Substitutions in a minibinder against a glutaredoxin domain-containing protein

The target was a glutaredoxin domain-containing protein from Chlamydomonadales.

Target sequence: MALRQALPRQARPAQTRTLAAPALRQPVRSRQAAVRVKAVAEMSPDLKQSIDELINANKIVVFMKGTRQFPQCGFSNTVVQILNVMEVPYETVNILADDRLRSGMKEYSQWPTFPQVYINGEFFGGCDIMIETYQSGELKEQLEIALNS

Starting binder sequence: PPSLEERAERLRELLEAHRRFVEGQLRKLEREEPDTPRMRRMRELYQEILRLIDEIEDDLENEDFEDPEARRRVRRKYRRLMELFEEVDELEDQ

Co-folded model of the target and the binder:
Amino acid sequence: MALRQALPRQARPAQTRTLAAPALRQPVRSRQAAVRVKAVAEMSPDLKQSIDELINANKIVVFMKGTRQFPQCGFSNTVVQILNVMEVPYETVNILADDRLRSGMKEYSQWPTFPQVYINGEFFGGCDIMIETYQSGELKEQLEIALNS
Amino acid sequence: PPSLEERAERLRELLEAHRRFVEGQLRKLEREEPDTPRMRRMRELYQEILRLIDEIEDDLENEDFEDPEARRRVRRKYRRLMELFEEVDELEDQ
Repeated sequence: MALRQALPRQARPAQTRTLAAPALRQPVRSRQAAVRVKAVAEMSPDLKQSIDELINANKIVVFMKGTRQFPQCGFSNTVVQILNVMEVPYETVNILADDRLRSGMKEYSQWPTFPQVYINGEFFGGCDIMIETYQSGELKEQLEIALNS
Repeated sequence: PPSLEERAERLRELLEAHRRFVEGQLRKLEREEPDTPRMRRMRELYQEILRLIDEIEDDLENEDFEDPEARRRVRRKYRRLMELFEEVDELEDQ
């Protein structure tokens, strides 16, 4: 598709052939015990529960750098502007305000960068996926399904 | 699926959003002191982004998008635009 090659390298999935194929999967963490202790410290059960509750209480949630009113990076700004043009309700969370949240979301989503968009309680993608699906019209269809279910 | 004209309009909307963001960031940088090498580099990148936005908007206005080469040229420029944003983001993380 014409815009696929124009997308930024922000968290590009290396094998993307379809619009709905995020690169997200459980990362292969180190299998050694020492890494286990660090992973538990980065994602406390309380933090995980709070994230679970937020993304399931709101149809669309964006974890981003900055706020909706003052995005702090071009990628976060792009996601907000796409959602604004589509005139859908969404919640934003500024991951720069809390280092535990910033680190925890990388583990939670299995995605190393921001923004991270959640639709209907599931990780949808970052900026590149939002641009691609916006351009293709798939995002409109996905949002209509989510908002009407 | 959207027509070529609809895709062009969506790209124009994205470019306008990029322009507004970059212009805001440039105003912020003008207010900050001291003017460090990092800040000068970020200004240079943002200025290059604005020039590239102008180029892409000109292409969208003046090219026949039934021509695949015109579409490829726009894709390459937009990819470059996103690479410049990535470079700014890396500077901000330093």

Every structure and outcome here reflects a computed view of the interface, and none was measured in a laboratory.

1. In silico, the P2L variant's affinity improved over the starting design. In the binder's N-terminal loop, proline had rested against target S136, whereas leucine also reached G137. The pose shifted, and binder R10 lost its contacts with target Q135. Leucine's reach and freer backbone may have suited this spot. The variant became the reference, the best design so far, on which the next step was built.

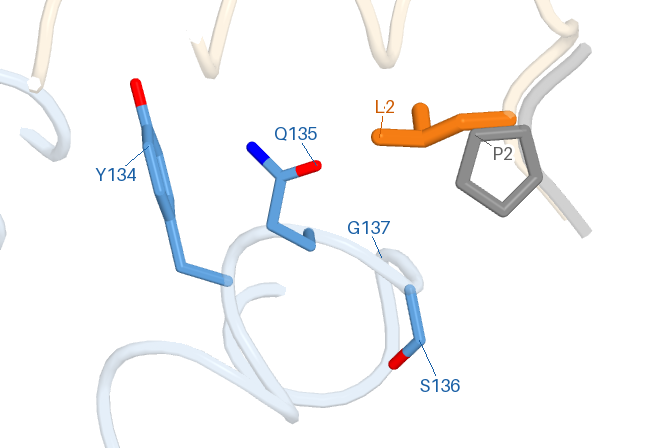
P2L beside target Y134, Q135, S136 and G137, with the old side chain gray, the new one orange and target residues blue. In every panel, a dashed line is a polar contact in that particular model; some don't hold up in repeat predictions, and the text doesn't count them.

2. With D89Q made, binding was predicted to be far poorer than for the reference. In binder helix 3, D89 had formed a salt bridge with target K65. Neutral glutamine only grazed K65, C73 and F75, and the pose moved. Binder M82 settled against target F75, but this apparently could not make up for the lost charge pair. The reference stayed.

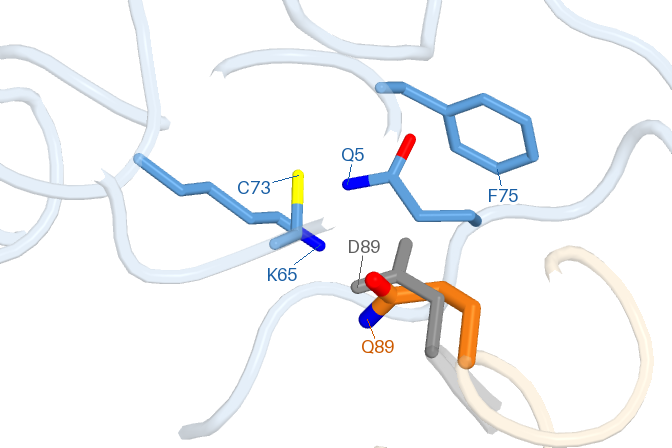
D89Q with target Q5, K65, C73 and F75.

3. Together, L2P, E5R and I56L seemed to hurt predicted binding, and were dropped. Binder positions 5 and 56, in helices 1 and 2, had no lasting target contact before or after. The restored proline still met target S136 and G137, and binder R7 gained a backbone hydrogen bond to Q135. The contacts did not explain the decline, although it agreed with the preference for leucine in step 1.

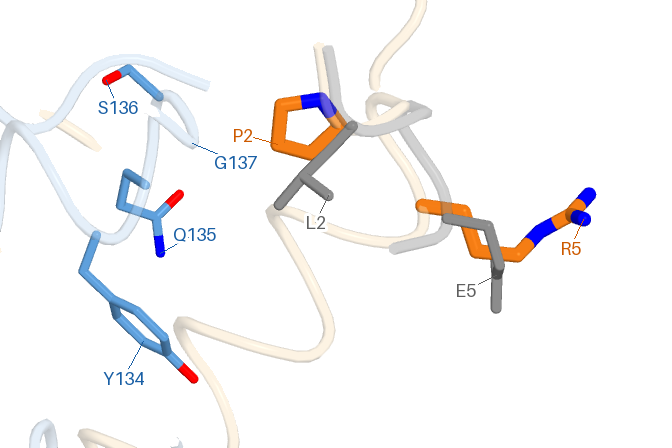
L2P and E5R with target Y134, Q135, S136 and G137.

4. In the variant with F21H, M82F and F85L, modelled recognition of the target was far poorer than in the reference. Binder F21, in helix 1, had lain against target Q72, C73, G74 and N77. In helix 3, F85 had covered G74 and F75, while M82 had brushed F75 and I131. The variant could not be placed reliably and was discarded. Losing both phenylalanines around G74, where the lack of a side chain lets rings approach closely, was a plausible cause.

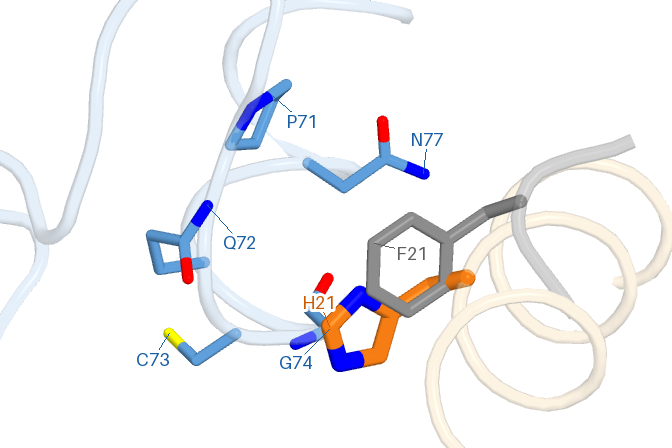
F21H with target P71, Q72, C73, G74 and N77.

5. With F21P, R80M and D93V, the binder's predicted binding ranked far below the reference. Again no dependable pose emerged. Proline removed the ring at binder position 21 and could have bent helix 1. In helix 3, valine removed the charge with which D93 had paired with target K65 and R102, while R80 had made no lasting contact. Either loss could have been responsible, and nothing was kept.

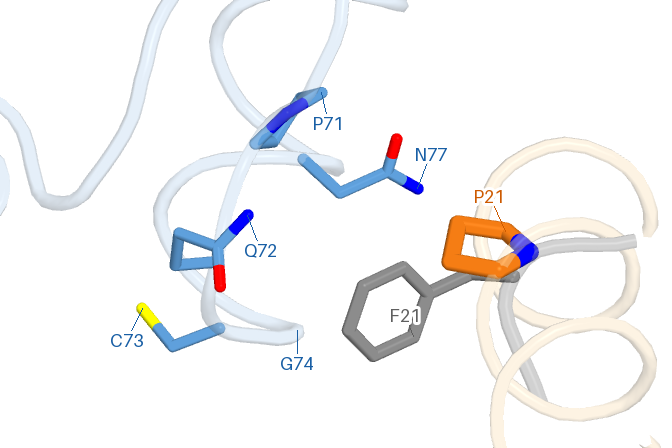
F21P, laid onto the earlier design's pose, with target P71, Q72, C73, G74 and N77.

6. The combination of E9R, Q25M and F65D was expected to come out ahead of the reference in binding. Binder positions 9 and 25, in helix 1, and 65, in a loop, had no stable target contact with either side chain. However, binder K28 gained a hydrogen bond to target Q72, so the benefit may have been indirect. No substitution could be credited alone, and all three entered the reference.

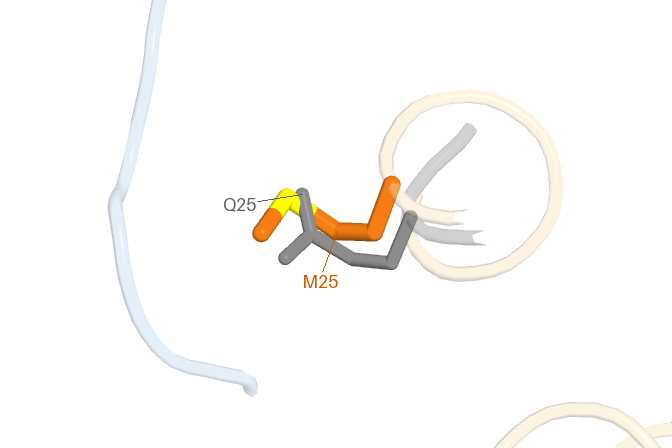
Q25M, with no target residue close enough to be drawn.

7. With D54A, Y78F and R79V, computed affinity declined sharply relative to the reference. Binder position 78, in helix 3, lay against target I131 as either tyrosine or phenylalanine. Its neighbor 79 and position 54, in helix 2, never engaged the target steadily. The contacts left the decline unexplained, though losing the hydroxyl or disturbing the binder's own helices might have mattered. The reference stayed.

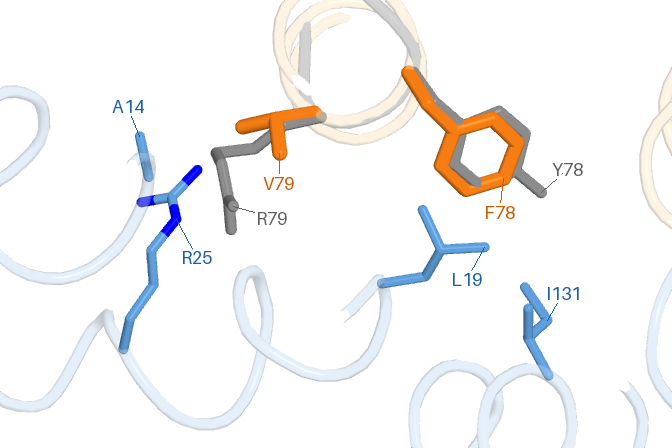
Y78F and R79V with target A14, L19, R25 and I131, the old binder laid onto the new pose.

8. With L2E, R7Q and L14F made, binding was predicted to be much poorer, and the variant was set aside. Binder L2 had met target S136 and G137. In helix 1, R7 had skimmed Q135, and L14 had nestled against I82 and Y134. The variant's placement was too uncertain to read contacts from. A bulky ring may have crowded the hydrophobic site at 14, or a charge may have been unwelcome at 2.

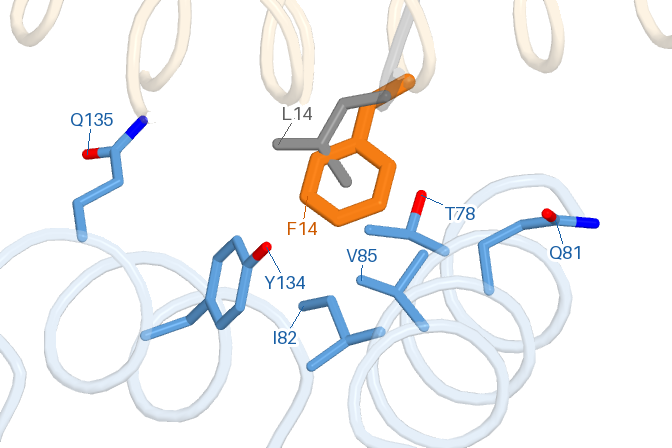
L14F with target T78, Q81, I82, V85, Y134 and Q135.

9. D89Q, now made in the reference from step 6, seemed to hurt predicted binding. The loss was clear, though smaller than in step 2. The binder's glutamine lay against target K65 and C73 but could not form the salt bridge to K65. Having been isolated in two backgrounds, this substitution gave good grounds to infer that the negative charge mattered. D89 was retained.

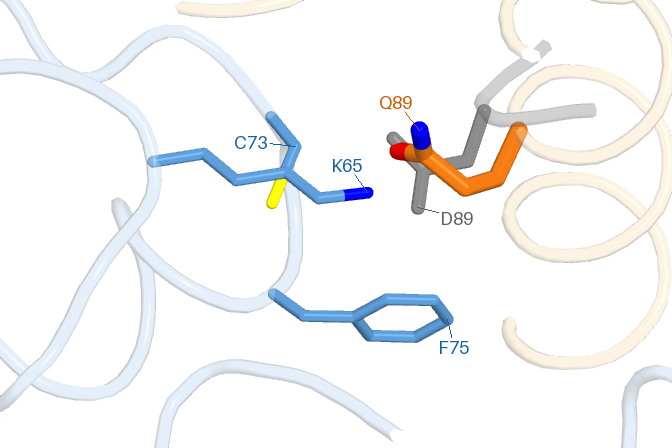
D89Q with target K65, C73 and F75.

10. In the variant with R7N, K28E and D93Q, modelled recognition was far poorer than in the reference. Binder position 7 still only skimmed target Q135. E28 lost the hydrogen bond that lysine had made to target Q72, and Q93 merely grazed K65, without the salt bridges to K65 and R102. The pose shifted. Losing these polar links probably contributed, though their shares could not be separated. The reference stayed.

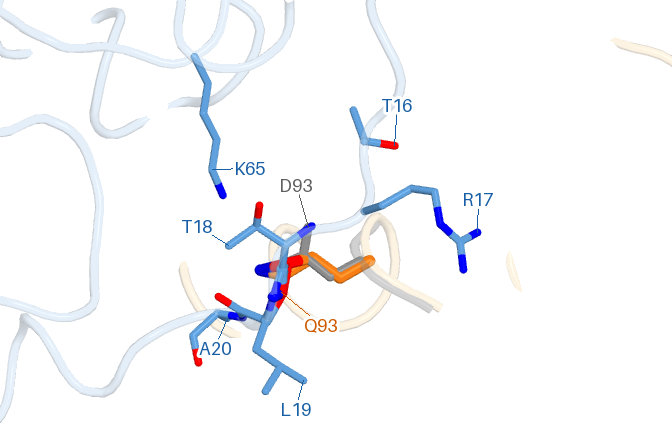
D93Q with target T16, R17, T18, L19, A20 and K65, the old binder laid onto the new pose.

11. With L2M, R7T and F21W, the binder's predicted affinity ranked below the reference. Binder M2 met target Q135 and S136 rather than S136 and G137, and T7 stayed marginal at Q135. W21 kept C73, G74 and N77 and hydrogen-bonded to the P71 backbone, but left Q72. The pose moved, and binder K28 also lost its bond to Q72. The larger ring may have displaced helix 1, and the variant was dropped.

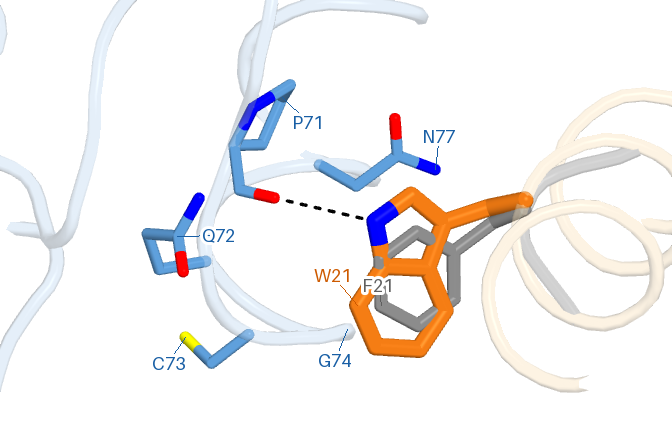
F21W with target P71, Q72, C73, G74 and N77, the old binder laid onto the new pose.

12. The combination of H18D, F85Y and E86R was expected to bind ahead of the reference. In binder helix 1, H18 had rested against target T78, whereas the shorter aspartate only brushed N77 and T78. In helix 3, Y85 kept an aromatic ring against G74 and F75, and R86 met F75 as glutamate had. The pose shifted, but no new contact clearly explained the gain. All three substitutions were carried forward.

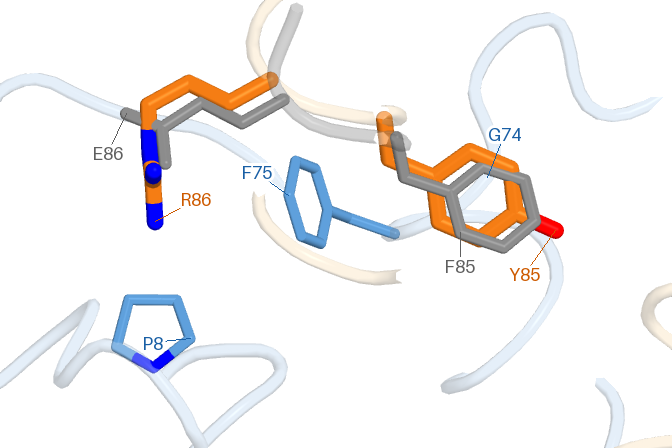
F85Y and E86R with target P8, G74 and F75.

13. With R10Y, K28I and R79G, computed affinity fell far below the reference. In binder helix 1, Y10 still touched target Y134 but lacked arginine's hydrogen bond to its backbone, and I28 could not hydrogen-bond to Q72. Position 79 remained out of contact, though glycine may have weakened helix 3. The binder took a different pose, perhaps because both polar anchors were gone. The reference stayed.

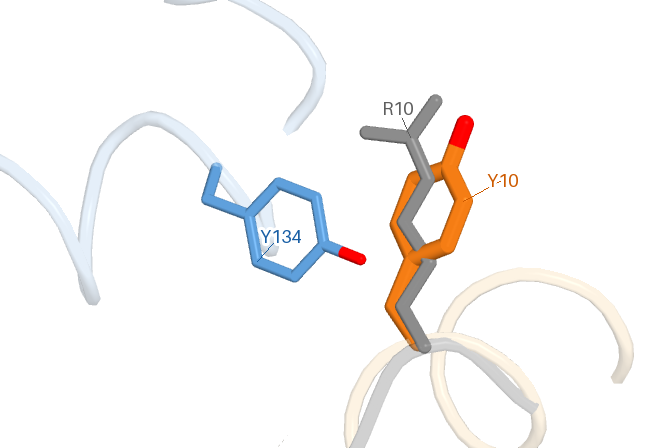
R10Y with target Y134, the old binder laid onto the new pose.

14. With R71Y made, binding was predicted to be comparable to the reference. In binder helix 3, R71 had just reached target A2, whereas tyrosine hydrogen-bonded to Q135. As the pose shifted, binder R7 gained a backbone hydrogen bond to Q135 and M82 met I131, while L2 lost Q135. Gains and losses apparently balanced, and the substitution was not adopted.

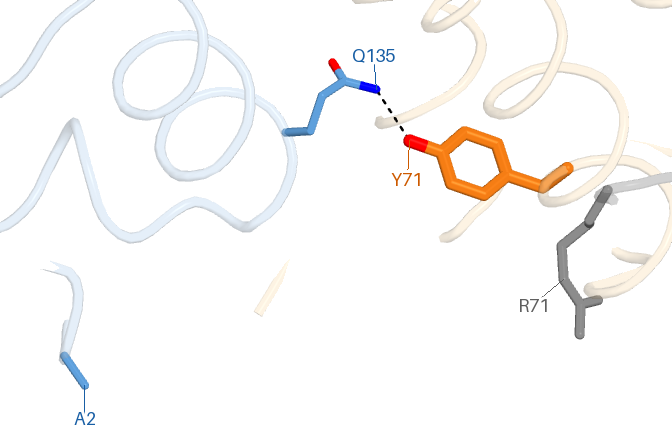
R71Y with target A2 and Q135.

15. Together, R7L, R75W and Y78W seemed to hurt predicted binding severely. Binder L7 made firmer contact with target Q135. In helix 3, however, W75 left target Q5 and A6 for Q135, and W78 kept I131 but lost target L7. The pose moved, breaking the hydrogen bonds from binder E13 to target Y134 and from the backbone of binder A17 to target N77. The tryptophans may have been too bulky, and the reference stayed.

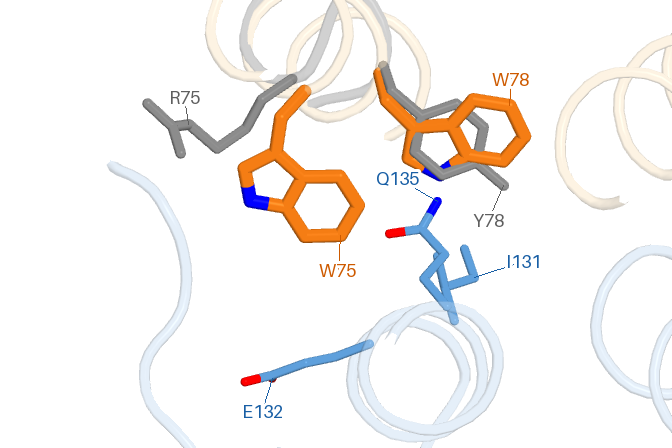
R75W and Y78W with target I131, E132 and Q135, the old binder laid onto the new pose.

The best design overall came from step 12 and carried P2L, E9R, H18D, Q25M, F65D, F85Y and E86R. Its interface was modelled with confidence, and its predicted binding was far better than at the start.

Final binder sequence: PLSLEERARRLRELLEADRRFVEGMLRKLEREEPDTPRMRRMRELYQEILRLIDEIEDDLENEDDEDPEARRRVRRKYRRLMELYREVDELEDQ

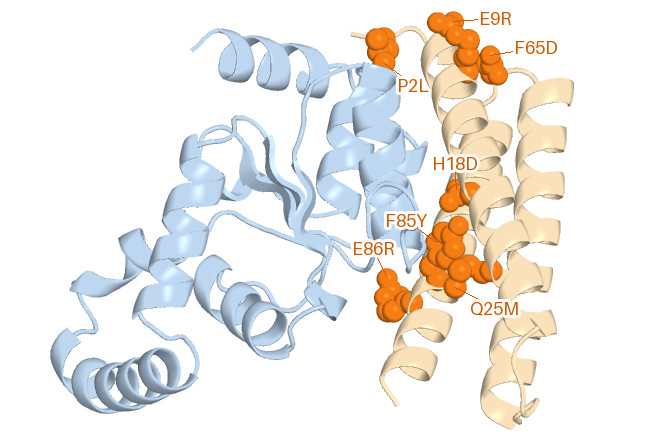
The final complex, with the target pale blue, the binder pale orange and side chains that differ from the start as orange spheres.

The predictions favored a binder that met this target through helices 1 and 3. The clearest preferences, from single substitutions, were an acidic residue at binder 89 facing target K65, and leucine over proline at binder 2, beside target Q135 to G137.

Other preferences were inferred from contacts and combined substitutions. Binder F21 and an aromatic ring at 85 covered the target patch around G74, with M82 and R86 against F75. Binder L14 suited target I82 and Y134, Y78 suited L7 and I131, and R75 lay along Q5 and A6. Polar links ran from binder R10 and E13 to target Y134, from the A17 backbone to N77, from K28 to Q72, and from D93 to R102.

The predictions argued against neutralizing binder 89 and, less directly, against neutralizing 93, replacing the hydrogen-bond donors at 10 and 28, putting proline in helix 1, or adding bulk at 14, 21, 75 and 78.